Side-chain replacements in a nanobody against a muconolactone isomerase domain protein

The target is a muconolactone isomerase domain-containing protein from Rhodobacterales.

Target sequence: MQMLCQIDTPDYASWKTAFDDDYEERMQAGLSQLQIWRDADHGSTVLVLFEVNDRKRAEAWIAKEQGFGGAMTCTFLETV

Starting nanobody, numbered sequentially along the chain: EVQLVESGGGLVQAGDSLRLSCTASGRTSSGYIMAWFRQAPGKEREFVSVIKWSSGKTDYADSVRGRFSISADSAKNTVYLQMNSLKPEDTAVYYCAVLTSTEVDDIKDPSEYDHWGQGTQVTVSS

A model of the two together, with the target as the first chain:
């Protein structure tokens, strides 16, 4: 199962530093980063694709991240 | 086991500043969350501010945004709450709390927090 998260941030460098600092927390949530992109037309938009190894822990991680007022939305994905 | 000790409370006048400290011992993970809550007489505990230890991300209740600032000193295992432009309505017992659970719905809900300090009184007179 995968999850695609969209993050809107005016400062990519600061966002990326904080994101990298949270690596161990995401691993404990069962999230493995598969890919990261910036929107080619909207440079304030970041997309991250995760492998999801524990959906309940991923949902808790999303709730934690949204509690800090960041603009993050996530969609859980099934292969079809 | 995490233990929390608050300090820095006191009696001040409106417009003054005060800095609260919360020292943690027995830190359990790199990604845990620490928060300040407060409880005025006859009211329920309310969220004040939160910090994620690993990345330094923060948020604030609307009633304190722009006046209060939360920070952390990892070398001292201490979180601070700098309270500026204090008002009489800020009068409360201030509690620090830590959230270590991996199953969470709302980090601003006090029922989510695993460990609590004893509280420190802040009184703001007009």
């Amino acid at each position: 199962m995968q999850m695609l998260c969209q993050i809107d941030t005016p400062d990519y460098a600061s966002w990326k530093t904080a994101f990298d600092d949270d690596y161990e927390e995401r691993m404990q949530a069962g999230l493995s980063q598969l890919q990261i992109w910036r929107d080619a037309d909207h440079g304030s938009t970041v997309l991250v694709l995760f492998e999801v190894n524990d959906r309940k822990r991923a949902e808790a991680w999303i709730a934690k991240e949204q509690g800090f007022g960041g603009a993050m939305t996530c969609t859980f994905l099934e292969t079809v | 086991e995490v233990q929390l000790v608050e300090s820095g409370g006191g009696l001040v006048q409106a417009g003054d500043s005060l800095r609260l400290s919360c020292t943690a011992s027995g830190r359990t993970s790199s990604g845990y969350i620490m928060a300040w809550f407060r409880q005025a007489p006859g009211k329920e505990r309310e969220f004040v501010s939160v910090i994620k230890w690993s990345s330094g991300k923060t948020d604030y209740a609307d009633s304190v945004r722009g006046r209060f600032s939360i920070s952390a000193d990892s070398a001292k295992n201490t979180v601070y709450l700098q309270m500026n432009s204090l008002k009489p309505e800020d009068t409360a017992v201030y509690y620090c709390a830590v959230l270590t659970s991996t199953e969470v719905d709302d980090i601003k809900d006090p029922s989510e927090y695993d460990h609590w300090g004893q509280g420190t009184q802040v009184t703001v007179s007009s």

Nothing here is measured: every structure and every effect on binding is a model's prediction.

Mutant 1. Note on G31R with E103D: predicted binding goes down from that of the starting design, which is the running best. Binder G31 in CDR1 only grazes target E25, and binder E103 in CDR3 only grazes target K56 and A60. The mutant has no reliable docked structure, and such faint original contacts do not explain the loss.

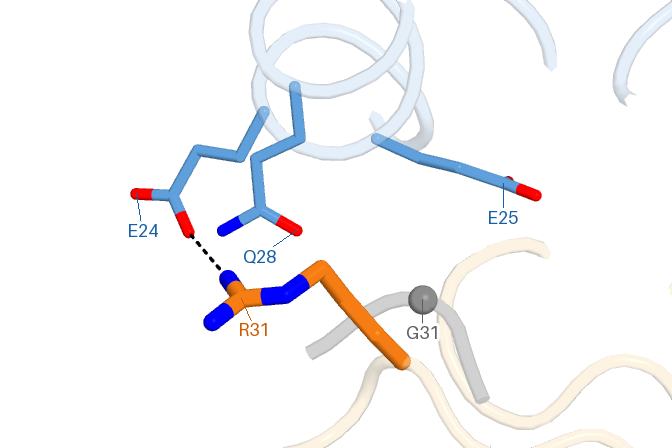
G31R near target E24, E25 and Q28, with the old side chain gray, the new one orange and target residues blue. Here and below, any dashes link polar atoms that lie close in one sampled model; the text counts only contacts that most of the models share.

Mutant 2. For K52N with I107Q, the predicted result is a large loss in binding relative to the running best. Binder K52 in CDR2 forms salt bridges with target D22, E25 and E65 and lies against E25 and F68. Binder I107 in CDR3 rests on target K64, G67 and F68. The mutant cannot be placed with confidence. Removing a charge from an acidic cluster and making a hydrophobic contact polar could each be responsible.

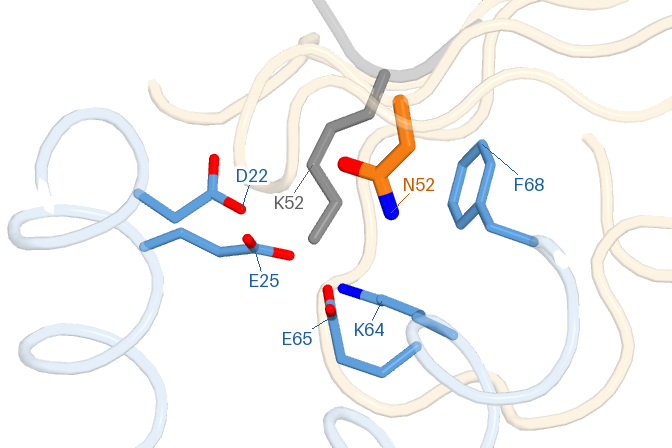
K52N, overlaid on the earlier pose, with target D22, E25, E65 and F68.

Mutant 3. S55I and K57L in the binder: likely a much poorer binder than the running best. In CDR2, S55 touches target A18 and hydrogen-bonds to D22, while K57 pairs with target D22 and E65 and leans on F68. No dependable pose emerges. Neither hydrocarbon side chain can supply those polar bonds, which may leave the target's carboxylates short of partners.

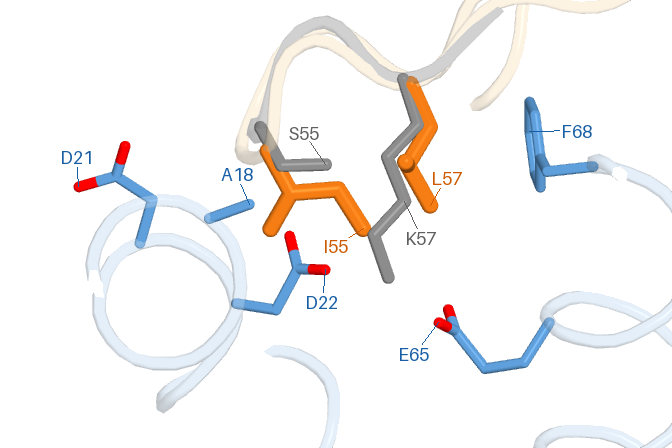
S55I and K57L, overlaid on the earlier pose, with target A18, D22, E65 and F68.

Mutant 4. Put simply, I33V with V104Y is predicted to make this binder stick much less tightly. Binder I33 in CDR1 contacts target K64 and F68, and binder V104 in CDR3 also meets K64. The mutant's placement is uncertain. Valine may fall short at 33, or tyrosine may crowd the space at 104.

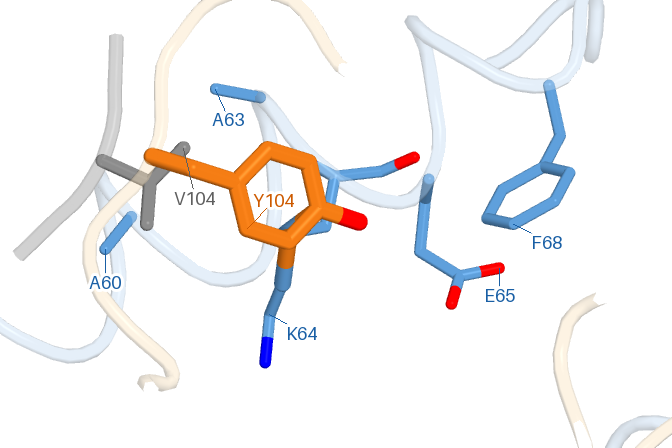
V104Y with target A60, A63, K64 and F68.

Mutant 5. Modelled engagement of the target by the D105G, I107Y mutant wanes sharply. Binder D105 in CDR3 merely brushes target A63, whereas I107 fits against target K64, G67 and F68. No convincing complex forms. A broad ring may not suit the isoleucine's site, and glycine may also loosen the loop.

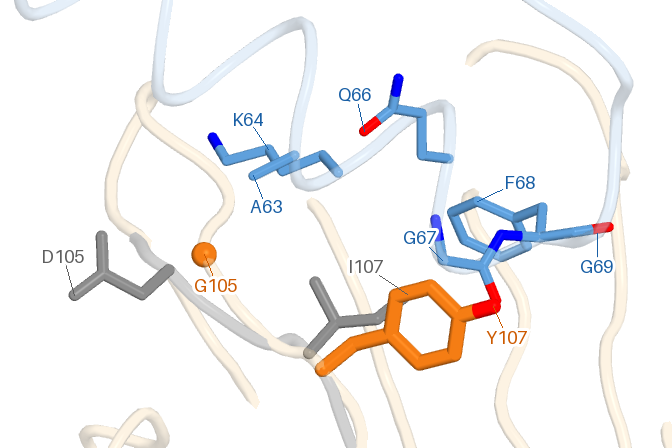
D105G and I107Y, overlaid on the earlier pose, with target A63, K64, G67 and F68.

Mutant 6. Note on S101G with I107R: predicted binding goes down steeply. Binder S101 in CDR3 hardly reaches target K64, so the main contact at stake is again that of I107. The docking is unreliable. Arginine would bring a positive charge beside target K64 and the nonpolar F68, a plausible mismatch, though the glycine may contribute.

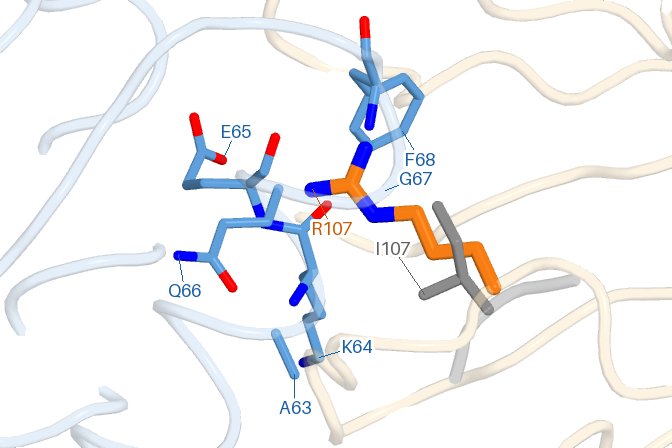
I107R, overlaid on the earlier pose, with target K64, G67 and F68.

Mutant 7. When I33L with K57Y is examined, the computed result is a large loss in binding. Leucine changes the branching of the binder side chain that meets target K64 and F68. Tyrosine at binder 57 could in principle pack against F68, but it cannot keep the salt bridges to target D22 and E65. The mutant finds no well-defined position.

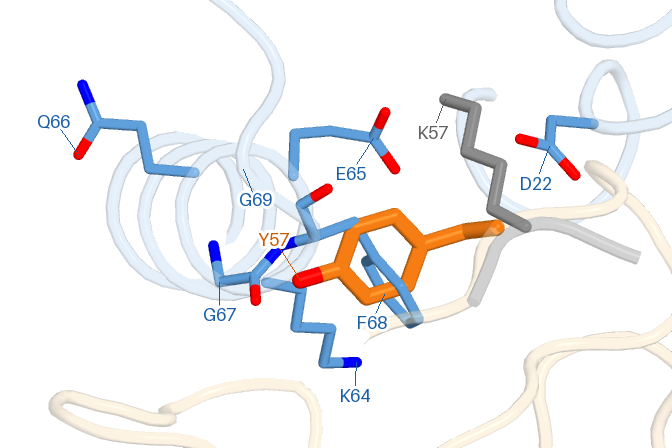
K57Y, overlaid on the earlier pose, with target D22, E65 and F68.

Mutant 8. K57Y and T58F in the binder: likely far poorer at binding than the running best. Binder T58 in CDR2 has only a glancing contact with target F68, and again no trustworthy pose results. Every mutant so far that removes the charge at binder 57 fares badly, suggesting that the charge matters, although each has a second replacement.

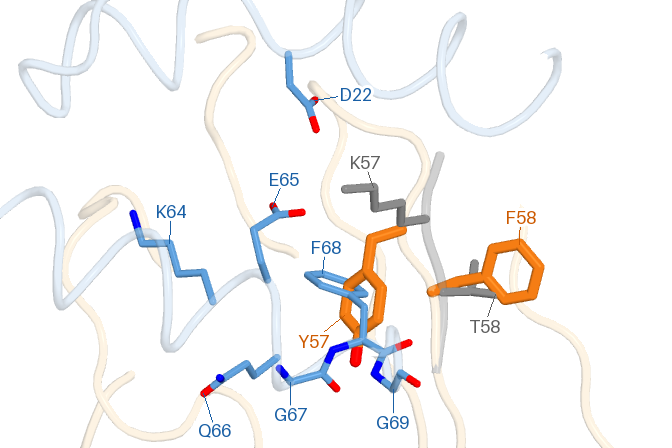
K57Y and T58F, overlaid on the earlier pose, with target D22, E65 and F68.

Mutant 9. Put simply, D59E with D105Y is predicted to make this binder stick more tightly. Binder E59 in CDR2 lies against target F68, as the aspartate did. Where D105 only brushed target A63, Y105 spreads over target E59, A60 and A63 and hydrogen-bonds to the backbone of K56. Binder S30 gains a contact with target E24, while binder V104 eases off K64. The ring's cover of an alanine-rich helix surface is the likelier source of the gain, but it is not tested alone. Both replacements enter the running best.

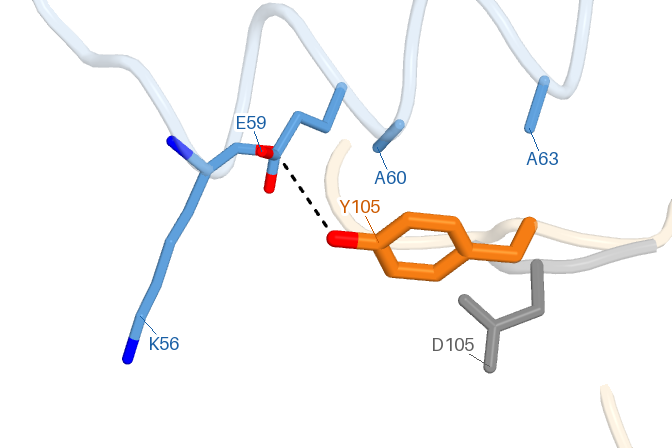
D105Y with target K56, E59, A60 and A63.

Mutant 10. Predicted engagement of the target by the Y32F, V104T mutant intensifies. Binder Y32 in CDR1 has no lasting target contact, but F32 settles against target E24, E25 and Q28. Without the hydroxyl, the ring may sit more easily on the carbon stems of these polar side chains. Binder T104, like the valine, only skims target A60 and K64. Elsewhere, binder T102 gains contact with target R57, binder Y105 hydrogen-bonds to target E59, and binder S30 leaves target E24. The credit cannot be divided, and both replacements are carried forward.

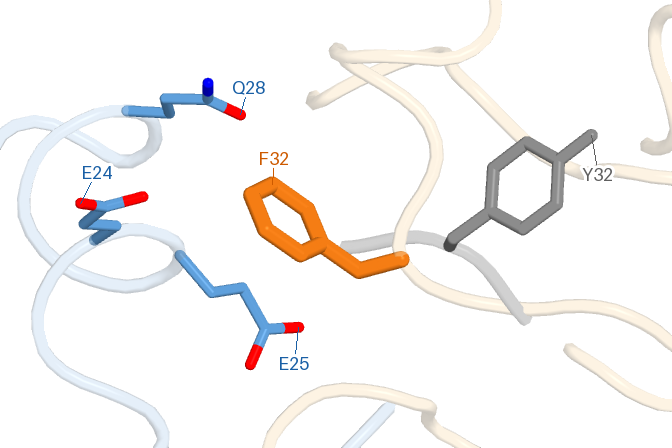
Y32F with target E24, E25 and Q28.

Mutant 11. Note on I51L with I107Y: predicted binding goes down markedly from the new running best. Binder I51 in CDR2 scarcely meets target F68, while I107 still sits on target K64, G67 and F68. The mutant cannot be docked reliably. Tyrosine at 107 has now fared badly with different companions, which points toward a need for a compact aliphatic side chain there.

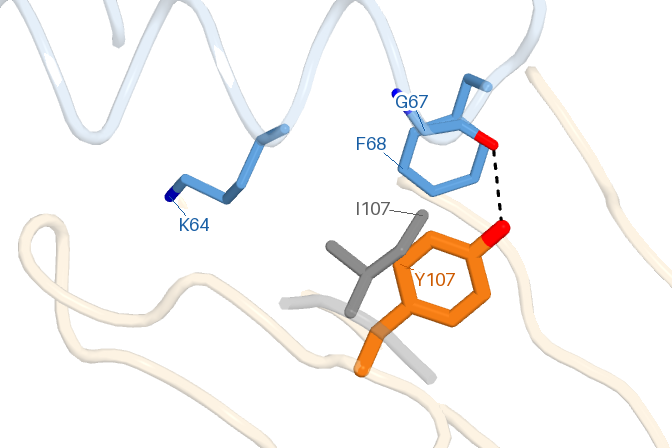
I107Y with target K64, G67 and F68.

Mutant 12. For S55G with T102N, the predicted outcome is a large loss in binding. Binder S55 touches target A18 and holds D22 through both side-chain and backbone hydrogen bonds, whereas G55 only grazes A18 and D21. In CDR3, binder T102 contacts target Q28 and R57 and hydrogen-bonds to the latter; N102 keeps only the packing against that arginine. Binder F32 also slips off target E25 and Q28, and binder K52 loses its packing on E25. The small hydroxyl-bearing residues appear to help seat their neighbors.

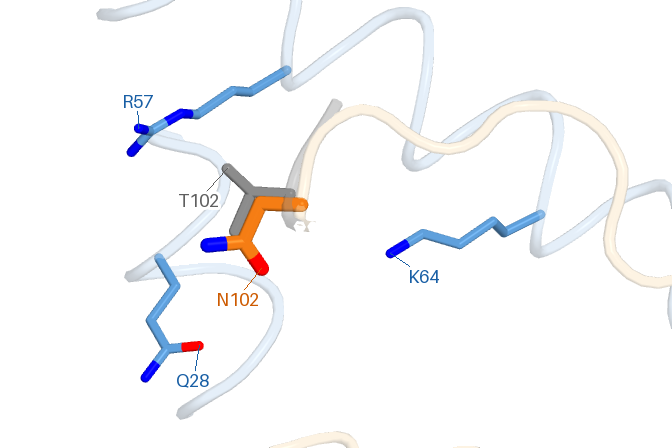
T102N with target Q28, R57 and K64.

Mutant 13. K52S and S54A in the binder: likely a much weaker binder than the running best. Serine cannot replace the salt bridges from binder K52 to target D22, E25 and E65, and alanine lacks the hydroxyl with which S54, also in CDR2, bonds to D22. No credible pose remains. As with K52N, a short, neutral residue at 52 seems ill suited to the acidic cluster.

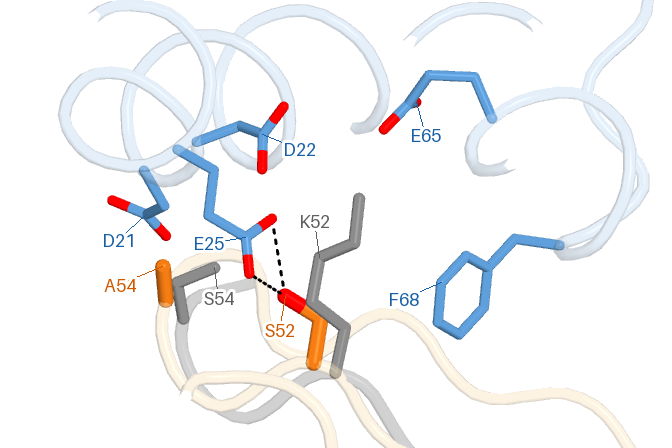
K52S and S54A with target D22, E25, E65 and F68.

Mutant 14. Put simply, S30D with K57R is expected to make this binder stick less tightly. Binder S30 in CDR1 lightly touches target Q28, and D30 makes no stable contact. Binder R57 keeps the lysine's salt bridge to target E65 and its contact with F68, but not the bridge to D22. The loss could reflect that missing bridge or the added negative charge near an acidic stretch of the target.

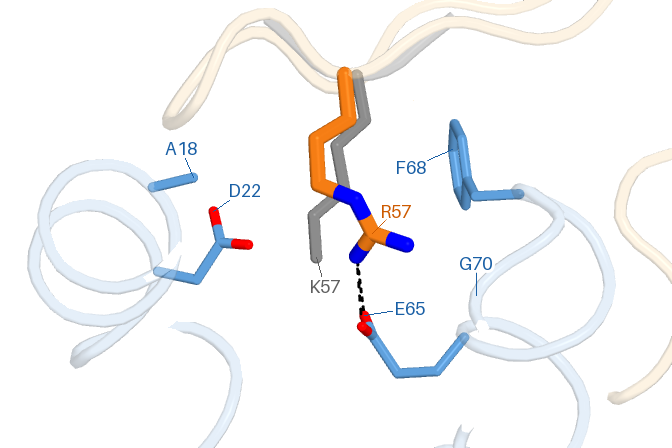
K57R with target A18, D22, E65 and F68.

Mutant 15. Computed engagement of the target by the F32R, V50I mutant wanes greatly. Binder R32 gives up the ring's contacts with target E24, E25 and Q28 and finds no steady partner, despite the nearby acids. Binder I50 in CDR2 meets target F68 just as valine did, while binder T102 loses its packing on target Q28 and R57. Position 32 appears to depend on nonpolar fit more than on opposite charge.

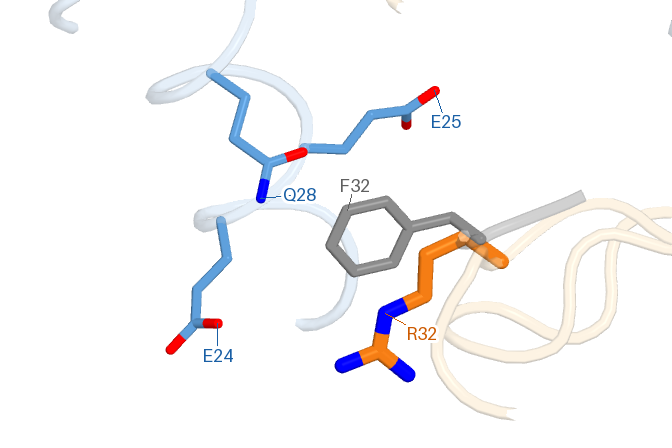
F32R with target E24, E25 and Q28.

Mutant 16. Note on S54R with K57R: predicted binding goes up. Binder R54 trades the serine's hydrogen bond to target D22 for a salt bridge to E24. Binder R57 again keeps target E65 and F68 and lacks the bridge to D22, but here it also reaches A18. Binder I33 loses contact with target F68, and binder Y105 loses its hydrogen bond to target E59. Since K57R also occurs in mutant 14, the difference probably lies in gaining R54, omitting D30, or both. Both arginines are kept.

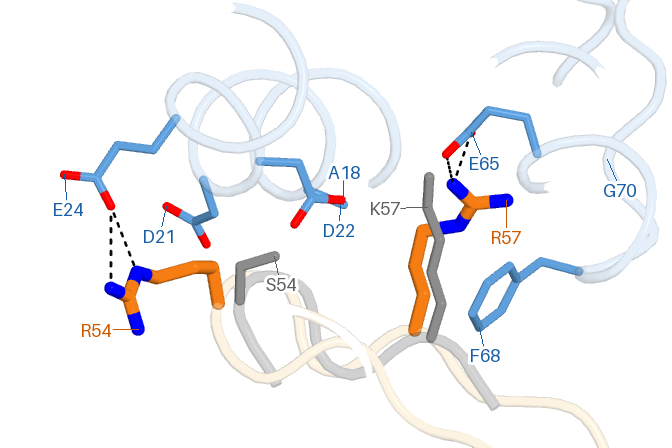
S54R and K57R with target A18, D22, E24, E65 and F68.

Mutant 16 is the best design overall. It carries Y32F, S54R, K57R, D59E, V104T and D105Y, has a confidently modelled interface, and is predicted to bind far better than the starting nanobody.

Final sequence: EVQLVESGGGLVQAGDSLRLSCTASGRTSSGFIMAWFRQAPGKEREFVSVIKWRSGRTEYADSVRGRFSISADSAKNTVYLQMNSLKPEDTAVYYCAVLTSTETYDIKDPSEYDHWGQGTQVTVSS

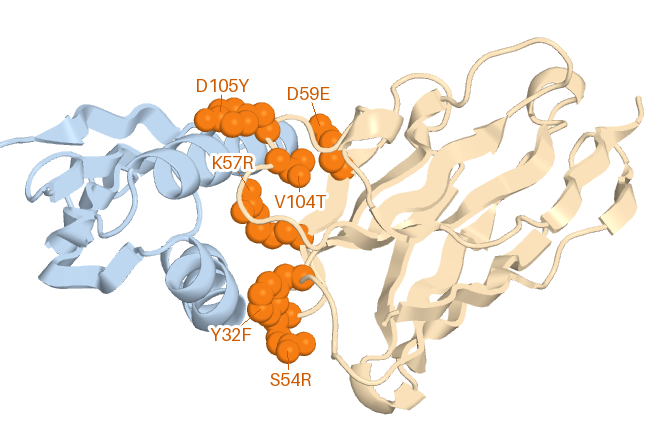
The final complex, with the target pale blue, the binder pale orange and side chains that differ from the start shown as orange spheres.

The predictions favor a binder that meets the target's acidic patch with positive charges and hydrogen bonds from CDR2. This means lysine at 52 for target D22, E25 and E65, arginine at 54 for E24, serine at 55 for D22, and a long basic side chain at 57 for E65.

They also favor close packing around that patch. Binder V50, K52, R57, E59 and I107 surround target F68, while binder I33 and I107 rest on target K64. Phenylalanine at binder 32 covers target E24, E25 and Q28, tyrosine at 105 covers target E59, A60 and A63, and threonine at 102 fits against target Q28 and R57.

The predictions disfavor neutral residues at binder 52 or 57, polar, charged or aromatic residues at 107, arginine at 32, and loss of the hydroxyl at 55. Because every replacement is tested in a pair, these preferences are inferences, firmest at 52, 57 and 107, where different mutants agree.